# An antibody Fv against molybdenum cofactor cytidylyltransferase

The target, molybdenum cofactor cytidylyltransferase from an unclassified Arenibacter: MPKDLHVAILIMAAGTSSRMKAIKQLLPWGDSTLMGNALNNARYSKATKVLTVLGAYQEEIQQATDFRHCETIYNPDWKMGLGNSIACGTKHLLGQDQVYGGIMVMLTDQPLIDDQYLNTLIDNFSNSQHSIVATKYVDRVGVPAIFGKIHFKALMELNSDHGAREIIKTHPNDVMGIAADGKELDIDTLEEYERVKKSNQ

The starting Fv: VH: QVQLKQSGPGLVQPSQSLSITCTVSGFSLTDKVVHWVRQSPGKGLEWLGVILEDGEKYYNTPFTSRLSINKDNSKSQVFFKMNSLQSNDTAIYYCARPLFTAFSPFAYWGQGTLVTVSA VL: DILLTQSPVILSVSPGERVSFSCRASQSIFPPLHWYQQRTNGSPRLLIKYASKLQSGIPSRFSGSGSGTDFTLSINSVESEDIADYYCQQQSSSPATFGAGTKLELK

Co-folded model of the target and the binder:
């Protein structure tokens, strides 16, 4: 019998955005920002916990964002890269009394990812034998992705600029890929941001 | 106490260069950045450029060919140089430190340096 | 570049009156919209950050509001020391840009 699972979401917002010459997390999106959009989608998903990991722009993001309904932490070692920030957030979640069956890692720079898609990942994770449910890209799988308990130690031990992709690569038989139908599109440049904003408006 | 002190006022002949030194105290240039902003009668407040903590530089597009910003972390000094001045470059030039990072509002300002380019 | 249009150019008021300053952006920029005060012969002074957050040391008679493209700075009871020019500034997109300002003067 499948067991009831508590899934926590880590929203990764600790990195710099040097190529954009702006704080990517605070770029406008609809009536909000990329950060606020990610928060809203995570908040209204089936996840039982949402934690945002802050870093390079901690103060600016805190000043500009309504976090009254979402816990935040600051990773002082954010310069060590995305993996270190995932480890920081994972350690914080696992230090709490709530027991989680899975941890979802998501970013702020994929603004087309909505609560409906996050729920598809959670439902597939709950109903599947796979220990990882990840988003399918053209040539790989990646975030948003849910990691089961057997991977929590590996998440806590990440300490490089590589994300959770190494865990996915070393467990190919444990990964279920989910098609996002273009929602996985990420923003790395101002030109990409403007193009995605126009096409979605 | 955060302070930014600028070198004094200047009269500059057309086509000559402008140099201003911003000496900072109360913070380290390895931790915080300094921006340059000018205020002119014709265009008001204009952002000119910034030197980041790691020494990377960003200049506003109209100024890229004639602007040079450098710093000396050990002396707590930021150096502003602009070449080929014209009469419409007459302005008050400010150095300013943002509140947190390069992308926050400008909380601390130098006293300003009045630069007059003679006609 | 993002254009910020401030209106009116000049506000003339009596002491104790409530005043509002308008800033309109050429595209959505909430939340990195900031307000500065500049007194005669002074440097700009940060008043309001992120549209509505009061900077430390600024009197509570100042407030900010707005989102998207329309922003307002308000003084609920003008004092003589508030005679200054007021500027909005955006940092949503590089380069940072400023409005042309609104002058506050006493009648």
């Amino acid at each position: 019998m499948p067991k009831d699972l508590h899934v926590a979401i880590l929203i990764m917002a600790a990195g710099t955005s040097s190529r954009m010459k702006a704080i990517k997390q605070l770029l406008p999106w609809g009536d909000s920002t990329l950060m606020g959009n990610a928060l809203n989608n995570a908040r209204y998903s089936k996840a039982t916990k949402v934690l945002t990991v802050l870093g390079a722009y901690q103060e600016e993001i805190q000043q500009a964002t309504d976090f009254r309904h979402c816990e935040t932490i600051y990773n002082p070692d954010w310069k060590m890269g995305l993996g270190n920030s995932i480890a920081c957030g994972t350690k914080h979640l696992l230090g709490q009394d709530q027991v989680y069956g899975g941890i979802m890692v998501m970013l702020t720079d994929q603004p087309l990812i909505d609560d409906q898609y996050l729920n598809t990942l959670i439902d597939n994770f709950s109903n599947s034998q796979h220990s990882i449910v990840a988003t399918k890209y053209v040539d790989r799988v990646g975030v948003p992705a849910i990691f089961g308990k057997i991977h929590f130690k590996a998440l806590m031990e990440l300490n490089s600029d590589h994300g959770a992709r190494e865990i996915i690569k070393t467990h190919p038989n444990d990964v279920m890929g989910i098609a996002a139908d273009g929602k996985e599109l990420d923003i790395d440049t101002l030109e990409e941001y403007e193009r995605v904003k126009k096409s979605n408006q | 106490q955060v302070q930014l002190k600028q070198s004094g006022p200047g009269l500059v002949q057309p086509s000559q260069s402008l140099s201003i030194t911003c000496t900072v105290s109360g913070f380290s240039l390895t931790d915080k950045v300094v921006h340059w902003v000018r205020q002119s009668p014709g265009k008001g407040l204009e952002w000119l450029g910034v030197i980041l903590e790691d020494g990377e530089k960003y200049y506003n597009t109209p100024f890229t060919s004639r602007l040079s910003i450098n710093k000396d972390n050990s002396k707590s000094q930021v150096f502003f140089k602009m070449n080929s001045l014209q009469s419409n470059d007459t302005a008050i030039y400010y150095c300013a430190r943002p509140l947190f990072t390069a992308f926050s509002p400008f909380a601390y300002w130098g006293q300003g340096t009045l630069v007059t380019v003679s006609a | 570049d993002i254009l910020l249009t401030q209106s009116p150019v000049i506000l003339s008021v009596s002491p104790g009156e409530r005043v509002s300053f308008s800033c309109r952006a050429s595209q959505s920029i909430f939340p990195p919209l900031h307000w500065y005060q500049q007194r005669t012969n002074g440097s700009p002074r940060l008043l309001i950050k992120y549209a509505s957050k009061l900077q430390s040391g600024i009197p509570s008679r100042f407030s900010g509001s707005g989102s998207g493209t329309d922003f307002t700075l308000s003084i609920n009871s003008v004092e003589s020391e508030d005679i200054a020019d007021y500027y909005c500034q955006q940092q949503s997109s590089s380069p940072a840009t400023f409005g042309a300002g609104t002058k506050l003067e006493l009648k």

The site includes an acidic helical stretch (Glu59, Glu60, Gln63, Ala64) beside loop residues Ala56 and Tyr57. Nearby lie Lys21 to Ile23, Leu26 to Pro28, Asp31 to Thr33, and the helical Leu190 and Glu194. Binder residues carry VH or VL, and all others are the target's. Numbering is sequential along each chain.

Every structure and outcome here is a model's prediction, not a laboratory measurement. Each variant is built on and compared with the working design, the best so far.

## CDR-H3 and the neighbouring VL loops

What does VL I29L/Y50H do to the starting design?

Prediction: It ranks far worse and is set aside. VL Tyr50, in CDR-L2, lies against Glu60, Gln63 and Ala64, while VL Ile29, in CDR-L1, only grazes Pro28. The variant cannot be placed reliably. Histidine may cover the helix less well, or leucine may reshape CDR-L1.

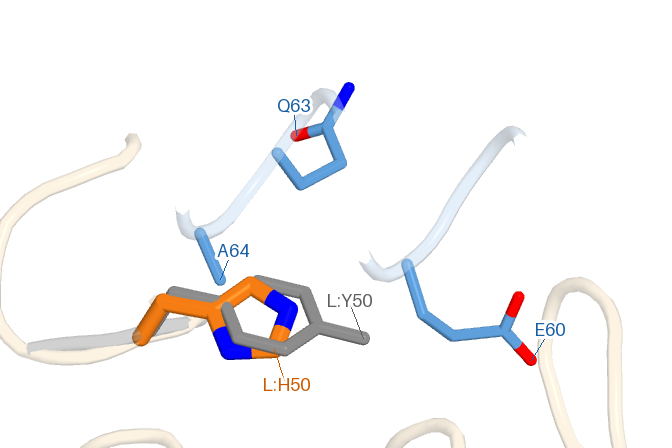
VL Y50H near Glu60, Gln63 and Ala64, with the variant laid onto the earlier pose (old side chain gray, new orange, target residues blue). Only one of the repeated predictions is pictured each time, with dashes for its possible hydrogen bonds; the description keeps to bonds found in a majority of the models.

How does VH F100K/F103I, in CDR-H3, fare?

Prediction: A large predicted loss, with no dependable pose. In the starting design, VH Phe100 rests on Glu59, Glu60 and Gln63, and VH Phe103 on Lys21, Ala22, Ile23 and Tyr57. Lysine complements the glutamates in charge, but both substitutions remove a flat ring, and that packing surface may matter more.

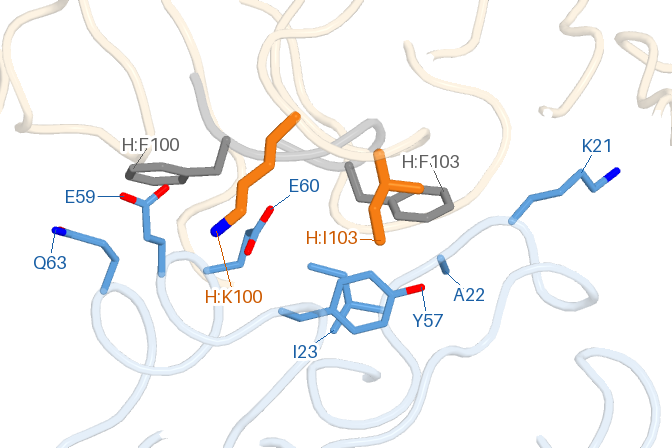
VH F100K/F103I with Lys21 to Ile23, Tyr57, Glu59, Glu60 and Gln63.

What follows from VL S28W/P31W in CDR-L1?

Prediction: The pair is predicted to diminish binding greatly. VL Ser28 only brushes Pro28, and VL Pro31 sits against Thr33 and Ala64. With the tryptophans, the model finds no convincing arrangement, possibly because the loop lacks room for so much bulk.

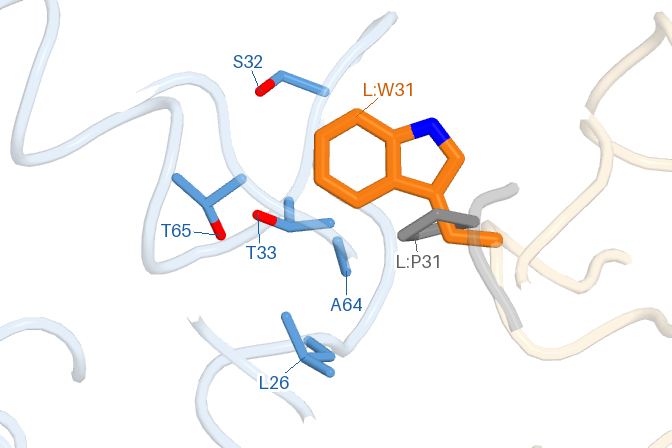
VL P31W near Leu26, Ser32, Thr33, Ala64 and Thr65.

What about VH F100K/F103Y?

Prediction: This variant ranks far worse, and its placement is uncertain. Keeping a ring at VH 103 does not rescue the design. The shared lysine is a natural suspect, although the added hydroxyl could also sit poorly by Ala22 and Ile23.

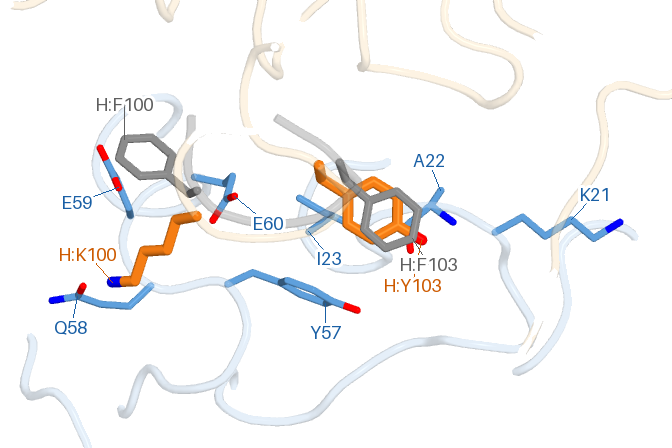
VH F100K/F103Y with Lys21 to Ile23 and Tyr57 to Glu60.

What is the effect of VH S104G with VL K53H?

Prediction: A large predicted loss, so the starting design stays. Glycine at VH 104, in CDR-H3, gives up serine's hydrogen bond to Glu60. In CDR-L2, VL His53 keeps lysine's hydrogen bond to the Gln63 backbone and also packs on that residue, while VL Phe30 gains contact with Ser32. The missing Glu60 bond is the likeliest cause, though histidine also removes a positive charge near an acidic surface.

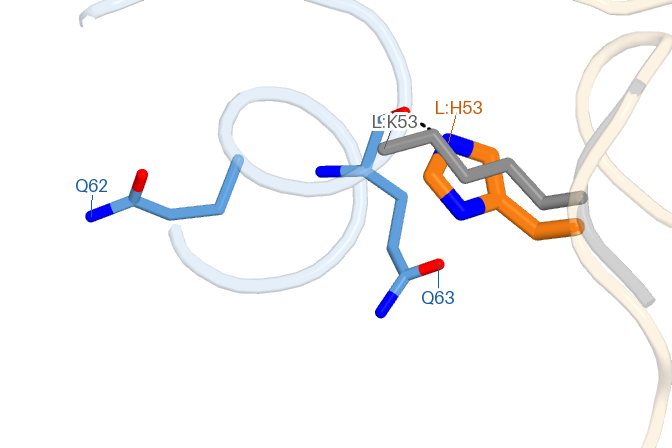
VL K53H beside Gln62 and Gln63.

## The Glu60 helix and its surroundings

How does VH F100W with VL P31I compare?

Prediction: It ranks better and becomes the working design. VH Trp100 covers Glu59, Glu60 and Gln63 as phenylalanine does, with a broader ring. VL Ile31 keeps Ala64 but leaves Thr33, and its neighbour VL Phe30 now lies across Asp31, Ser32 and Thr33. Replacing proline may let CDR-L1 settle closer, but neither substitution can be credited alone.

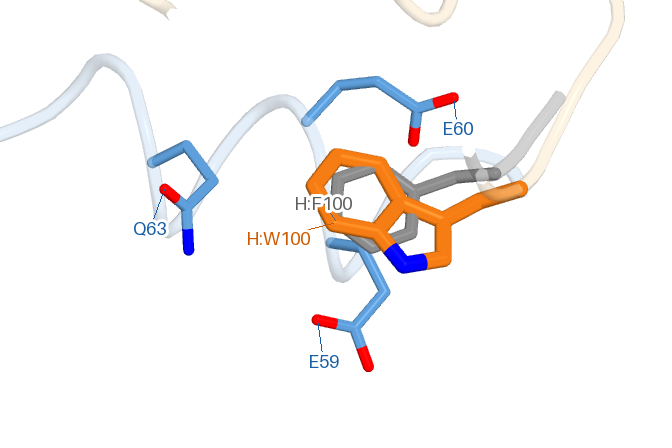
VH F100W against Glu59, Glu60 and Gln63.

Where does VH W100F with VL S94E rank?

Prediction: It ranks worse and is dropped. VH Phe100 touches the same helix residues as tryptophan. In CDR-L3, VL Glu94 keeps serine's packing on Lys21 and adds a backbone-to-backbone hydrogen bond, yet no salt bridge appears. VL Lys53 also gains packing on Gln63. These contacts do not explain the predicted loss.

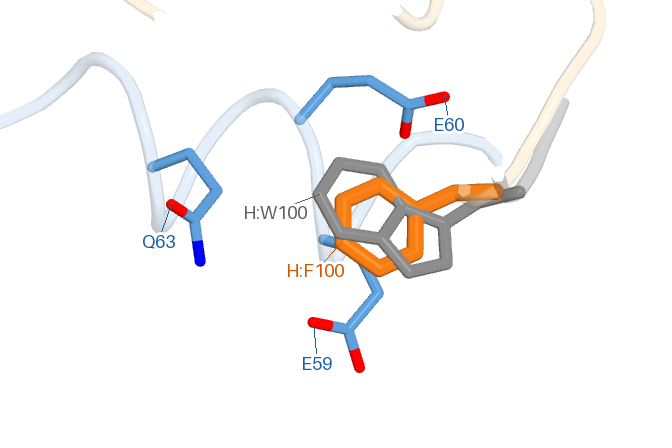
VH W100F beside Glu59, Glu60 and Gln63.

And VH Y58F/W100F?

Prediction: The ranking is essentially unchanged, and the working design stays. In CDR-H2, VH Phe58 keeps tyrosine's contact with Lys21 and adds Ser18. VH Phe100 holds the same helix contacts, and VL Lys53 again packs on Gln63. Phenylalanine therefore seems serviceable at VH 100. Either VL Glu94 accounts for the previous loss, or VH Phe58 offsets a cost of the smaller ring.

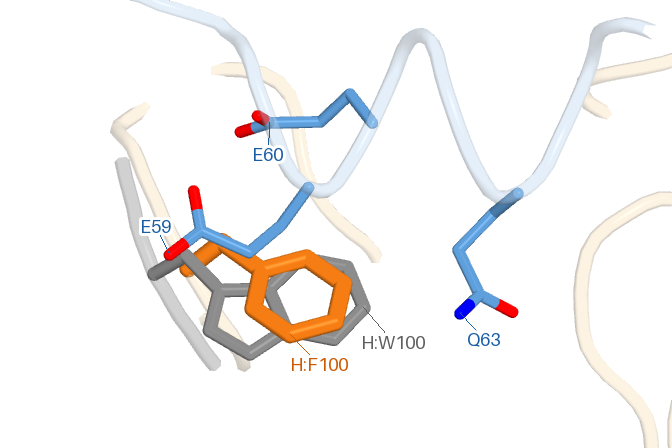
VH W100F with Glu59, Glu60 and Gln63.

What comes of VH F103Y with VL Y50R?

Prediction: Predicted binding diminishes sharply, and no reliable pose emerges. VH 103 gains a hydroxyl in its niche between Ile23 and Tyr57, while VL 50 trades its ring on the helix for a flexible cation. Either could be responsible. Once more, adding positive charge near Glu60 is not enough.

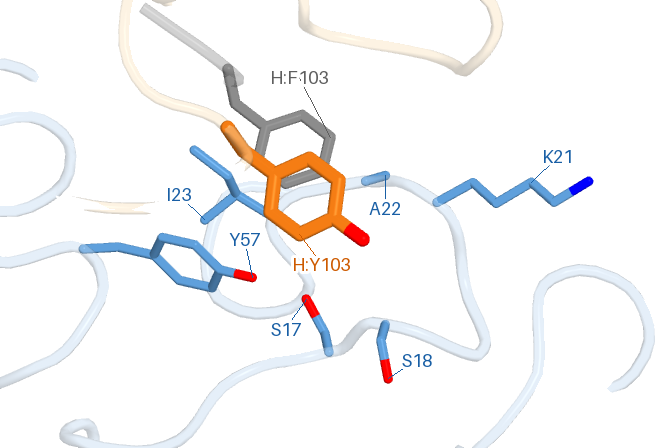
VH F103Y among Ser17, Ser18, Lys21 to Ile23 and Tyr57.

How does the interface respond to VH S104E with VL S28R?

Prediction: The variant ranks far worse, with no trustworthy placement. VH Ser104 hydrogen-bonds to Glu60, whereas glutamate would bring a like charge there and probably repel it. That fits the result with glycine, which also lacks the hydroxyl. The long VL Arg28 near Pro28 may contribute too.

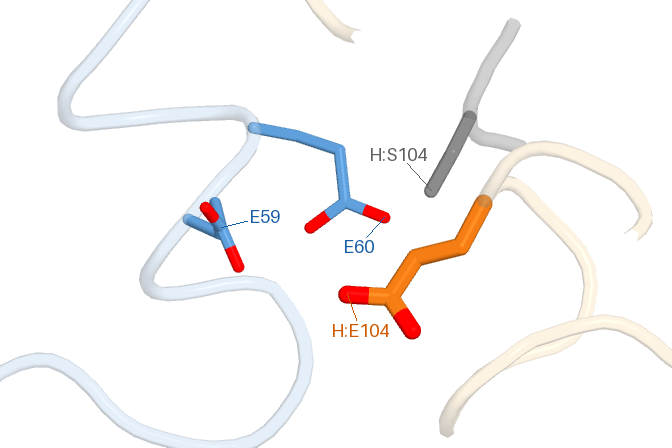
VH S104E near Glu59 and Glu60.

What does VH W100Y with VL I29Y bring?

Prediction: A large predicted loss, and an unresolved pose. Tyrosine keeps a ring for Glu59, Glu60 and Gln63, so either its hydroxyl is unwelcome or the trouble lies in CDR-L1. VL Ile29 hardly meets the target, but this position commonly points inward to support the loop, which could explain why both variants that alter it rank poorly.

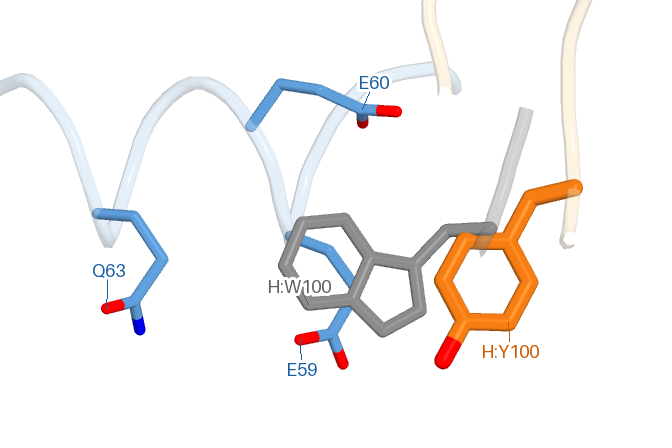
VH W100Y near Glu59, Glu60 and Gln63.

## CDR-L1, CDR-L3 and the VH loops

How does VL F30R/I31S perform?

Prediction: It ranks far worse and is discarded. VL Arg30 keeps phenylalanine's contacts with Asp31, Ser32 and Thr33, reaches Pro28, and hydrogen-bonds to the backbones of Gly30 and Ser32. VL Ser31, however, scarcely reaches Ala64, where isoleucine packs. The new polar bonds may not repay the lost nonpolar contact and the cost of holding arginine still.

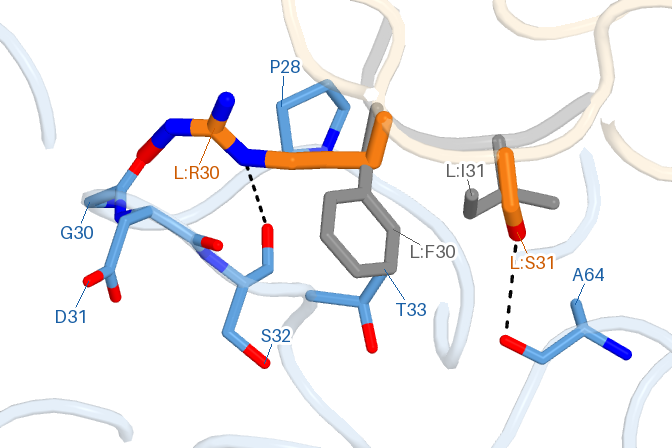
VL F30R/I31S with Pro28, Gly30 to Thr33 and Ala64.

What happens with VH W100K/F103V?

Prediction: The predicted loss is large, and the model cannot settle on a pose. Lysine replaces the ring on the helix, and valine is probably too short to span Lys21 to Tyr57 as phenylalanine does. Every variant with VH Lys100 also alters VH 103, so their effects remain entangled.

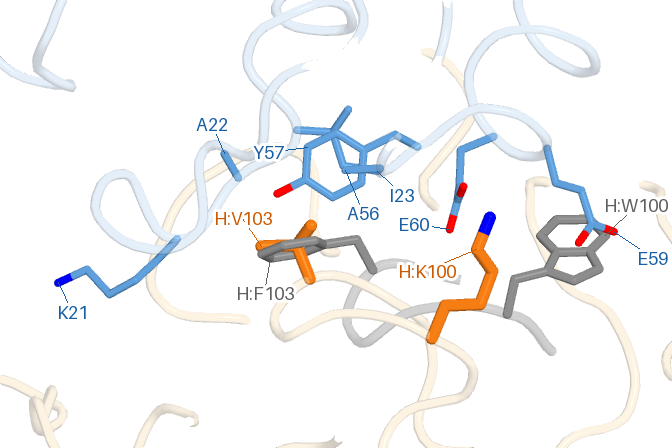
VH W100K/F103V with Lys21 to Ile23, Ala56, Tyr57, Glu59 and Glu60.

What is the result of VH Y58H with VL S93I?

Prediction: The pair is predicted to boost binding and joins the working design. VH His58 packs on Lys21, as tyrosine does. In CDR-L3, VL Ser93 has no lasting contact, whereas isoleucine lightly touches Leu27, Leu190 and Glu194. Reaching those leucines with a nonpolar side chain plausibly helps, though the contact is light and histidine may share the credit.

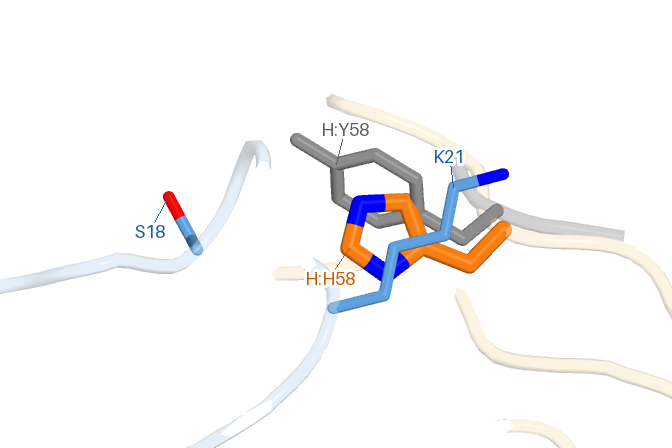
VH Y58H near Ser18 and Lys21.

How does VH W100Q with VL S28I rank?

Prediction: Far worse, so it is not kept. VH Gln100 makes no sustained contact where tryptophan covers the helix, and VL Ile28 loses serine's faint touch on Pro28. VL Phe30 gains Pro28, but VH Phe103 loses a contact with Ser18 and VL Tyr50 leaves Ala64. This suggests that a ring at VH 100 helps seat the wider interface, although the VL substitution may also disturb it.

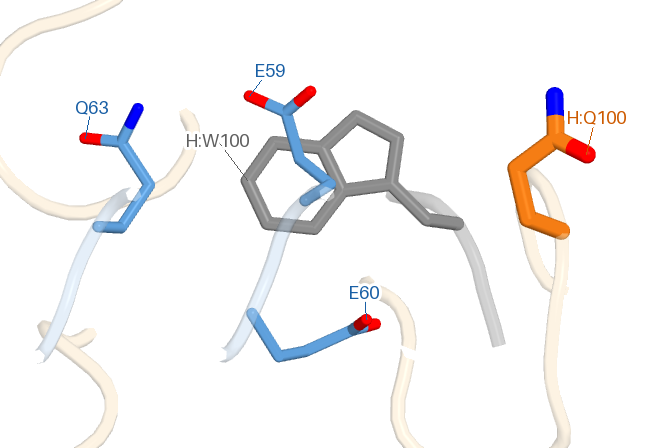
VH W100Q beside Glu59, Glu60 and Gln63.

What does VL F30H/S92L do?

Prediction: A predicted gain, and both substitutions are carried forward. In CDR-L3, VL Ser92 only skims Ala22, Leu26, Leu27 and Pro28, while leucine packs against Leu26, Leu27 and Pro28. VL His30 keeps Ser32 and Thr33 but releases Asp31. VL Lys53 gains packing on Gln63, and VL Ser94 a backbone hydrogen bond with Lys21. VH His58 leaves Lys21, and VH Phe103 is off Ser18. Filling the nonpolar patch is a likely explanation, though leucine is not tested alone.

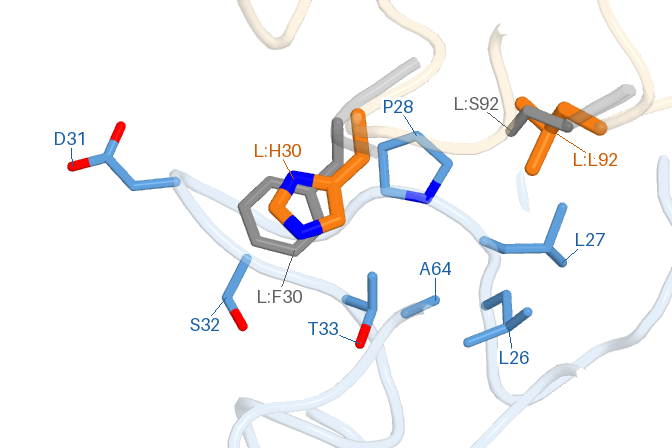
VL F30H/S92L with Leu26 to Pro28, Asp31 to Thr33 and Ala64.

## The whole interface

This variant is the best overall, combining VH Y58H/F100W with VL F30H/P31I/S92L/S93I. It ranks far better than the start, and its interface is predicted with confidence.

Its sequence: VH: QVQLKQSGPGLVQPSQSLSITCTVSGFSLTDKVVHWVRQSPGKGLEWLGVILEDGEKHYNTPFTSRLSINKDNSKSQVFFKMNSLQSNDTAIYYCARPLWTAFSPFAYWGQGTLVTVSA VL: DILLTQSPVILSVSPGERVSFSCRASQSIHIPLHWYQQRTNGSPRLLIKYASKLQSGIPSRFSGSGSGTDFTLSINSVESEDIADYYCQQQLISPATFGAGTKLELK

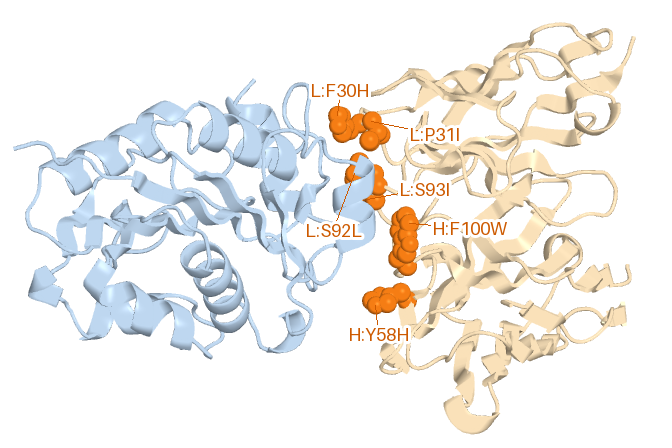
The final complex, with the target pale blue, the binder pale orange and the side chains that differ from the start as orange spheres.

Because all substitutions come in pairs, the preferences at single positions are inferences. In CDR-H3, the predictions favor tryptophan or phenylalanine at VH 100 over Glu59, Glu60 and Gln63, and phenylalanine at VH 103 against Lys21 to Ile23 and Tyr57. Glu60 takes hydrogen bonds from VH Ser104 and from VH Thr101, which is never varied.

In VL, they favor keeping Tyr50 and Lys53 of that chain along the helix at Gln63, with VL Ile31 on Ala64 and a ring at VL 30 on Ser32 and Thr33. Branched nonpolar side chains suit CDR-L3: VL Leu92 covers Leu26 to Pro28, and VL Ile93 ends up packed on Leu27 and Leu190. VL Ser94 holds Lys21, while VH 58 appears tolerant of different rings.

The predictions disfavor trading interface rings for lysine, arginine or glutamine, replacing VH Phe103 or VH Ser104, and altering VL Ser28 or VL Ile29. Despite its acidic helix, this site appears to reward close packing and well-placed hydrogen bonds more than added charge.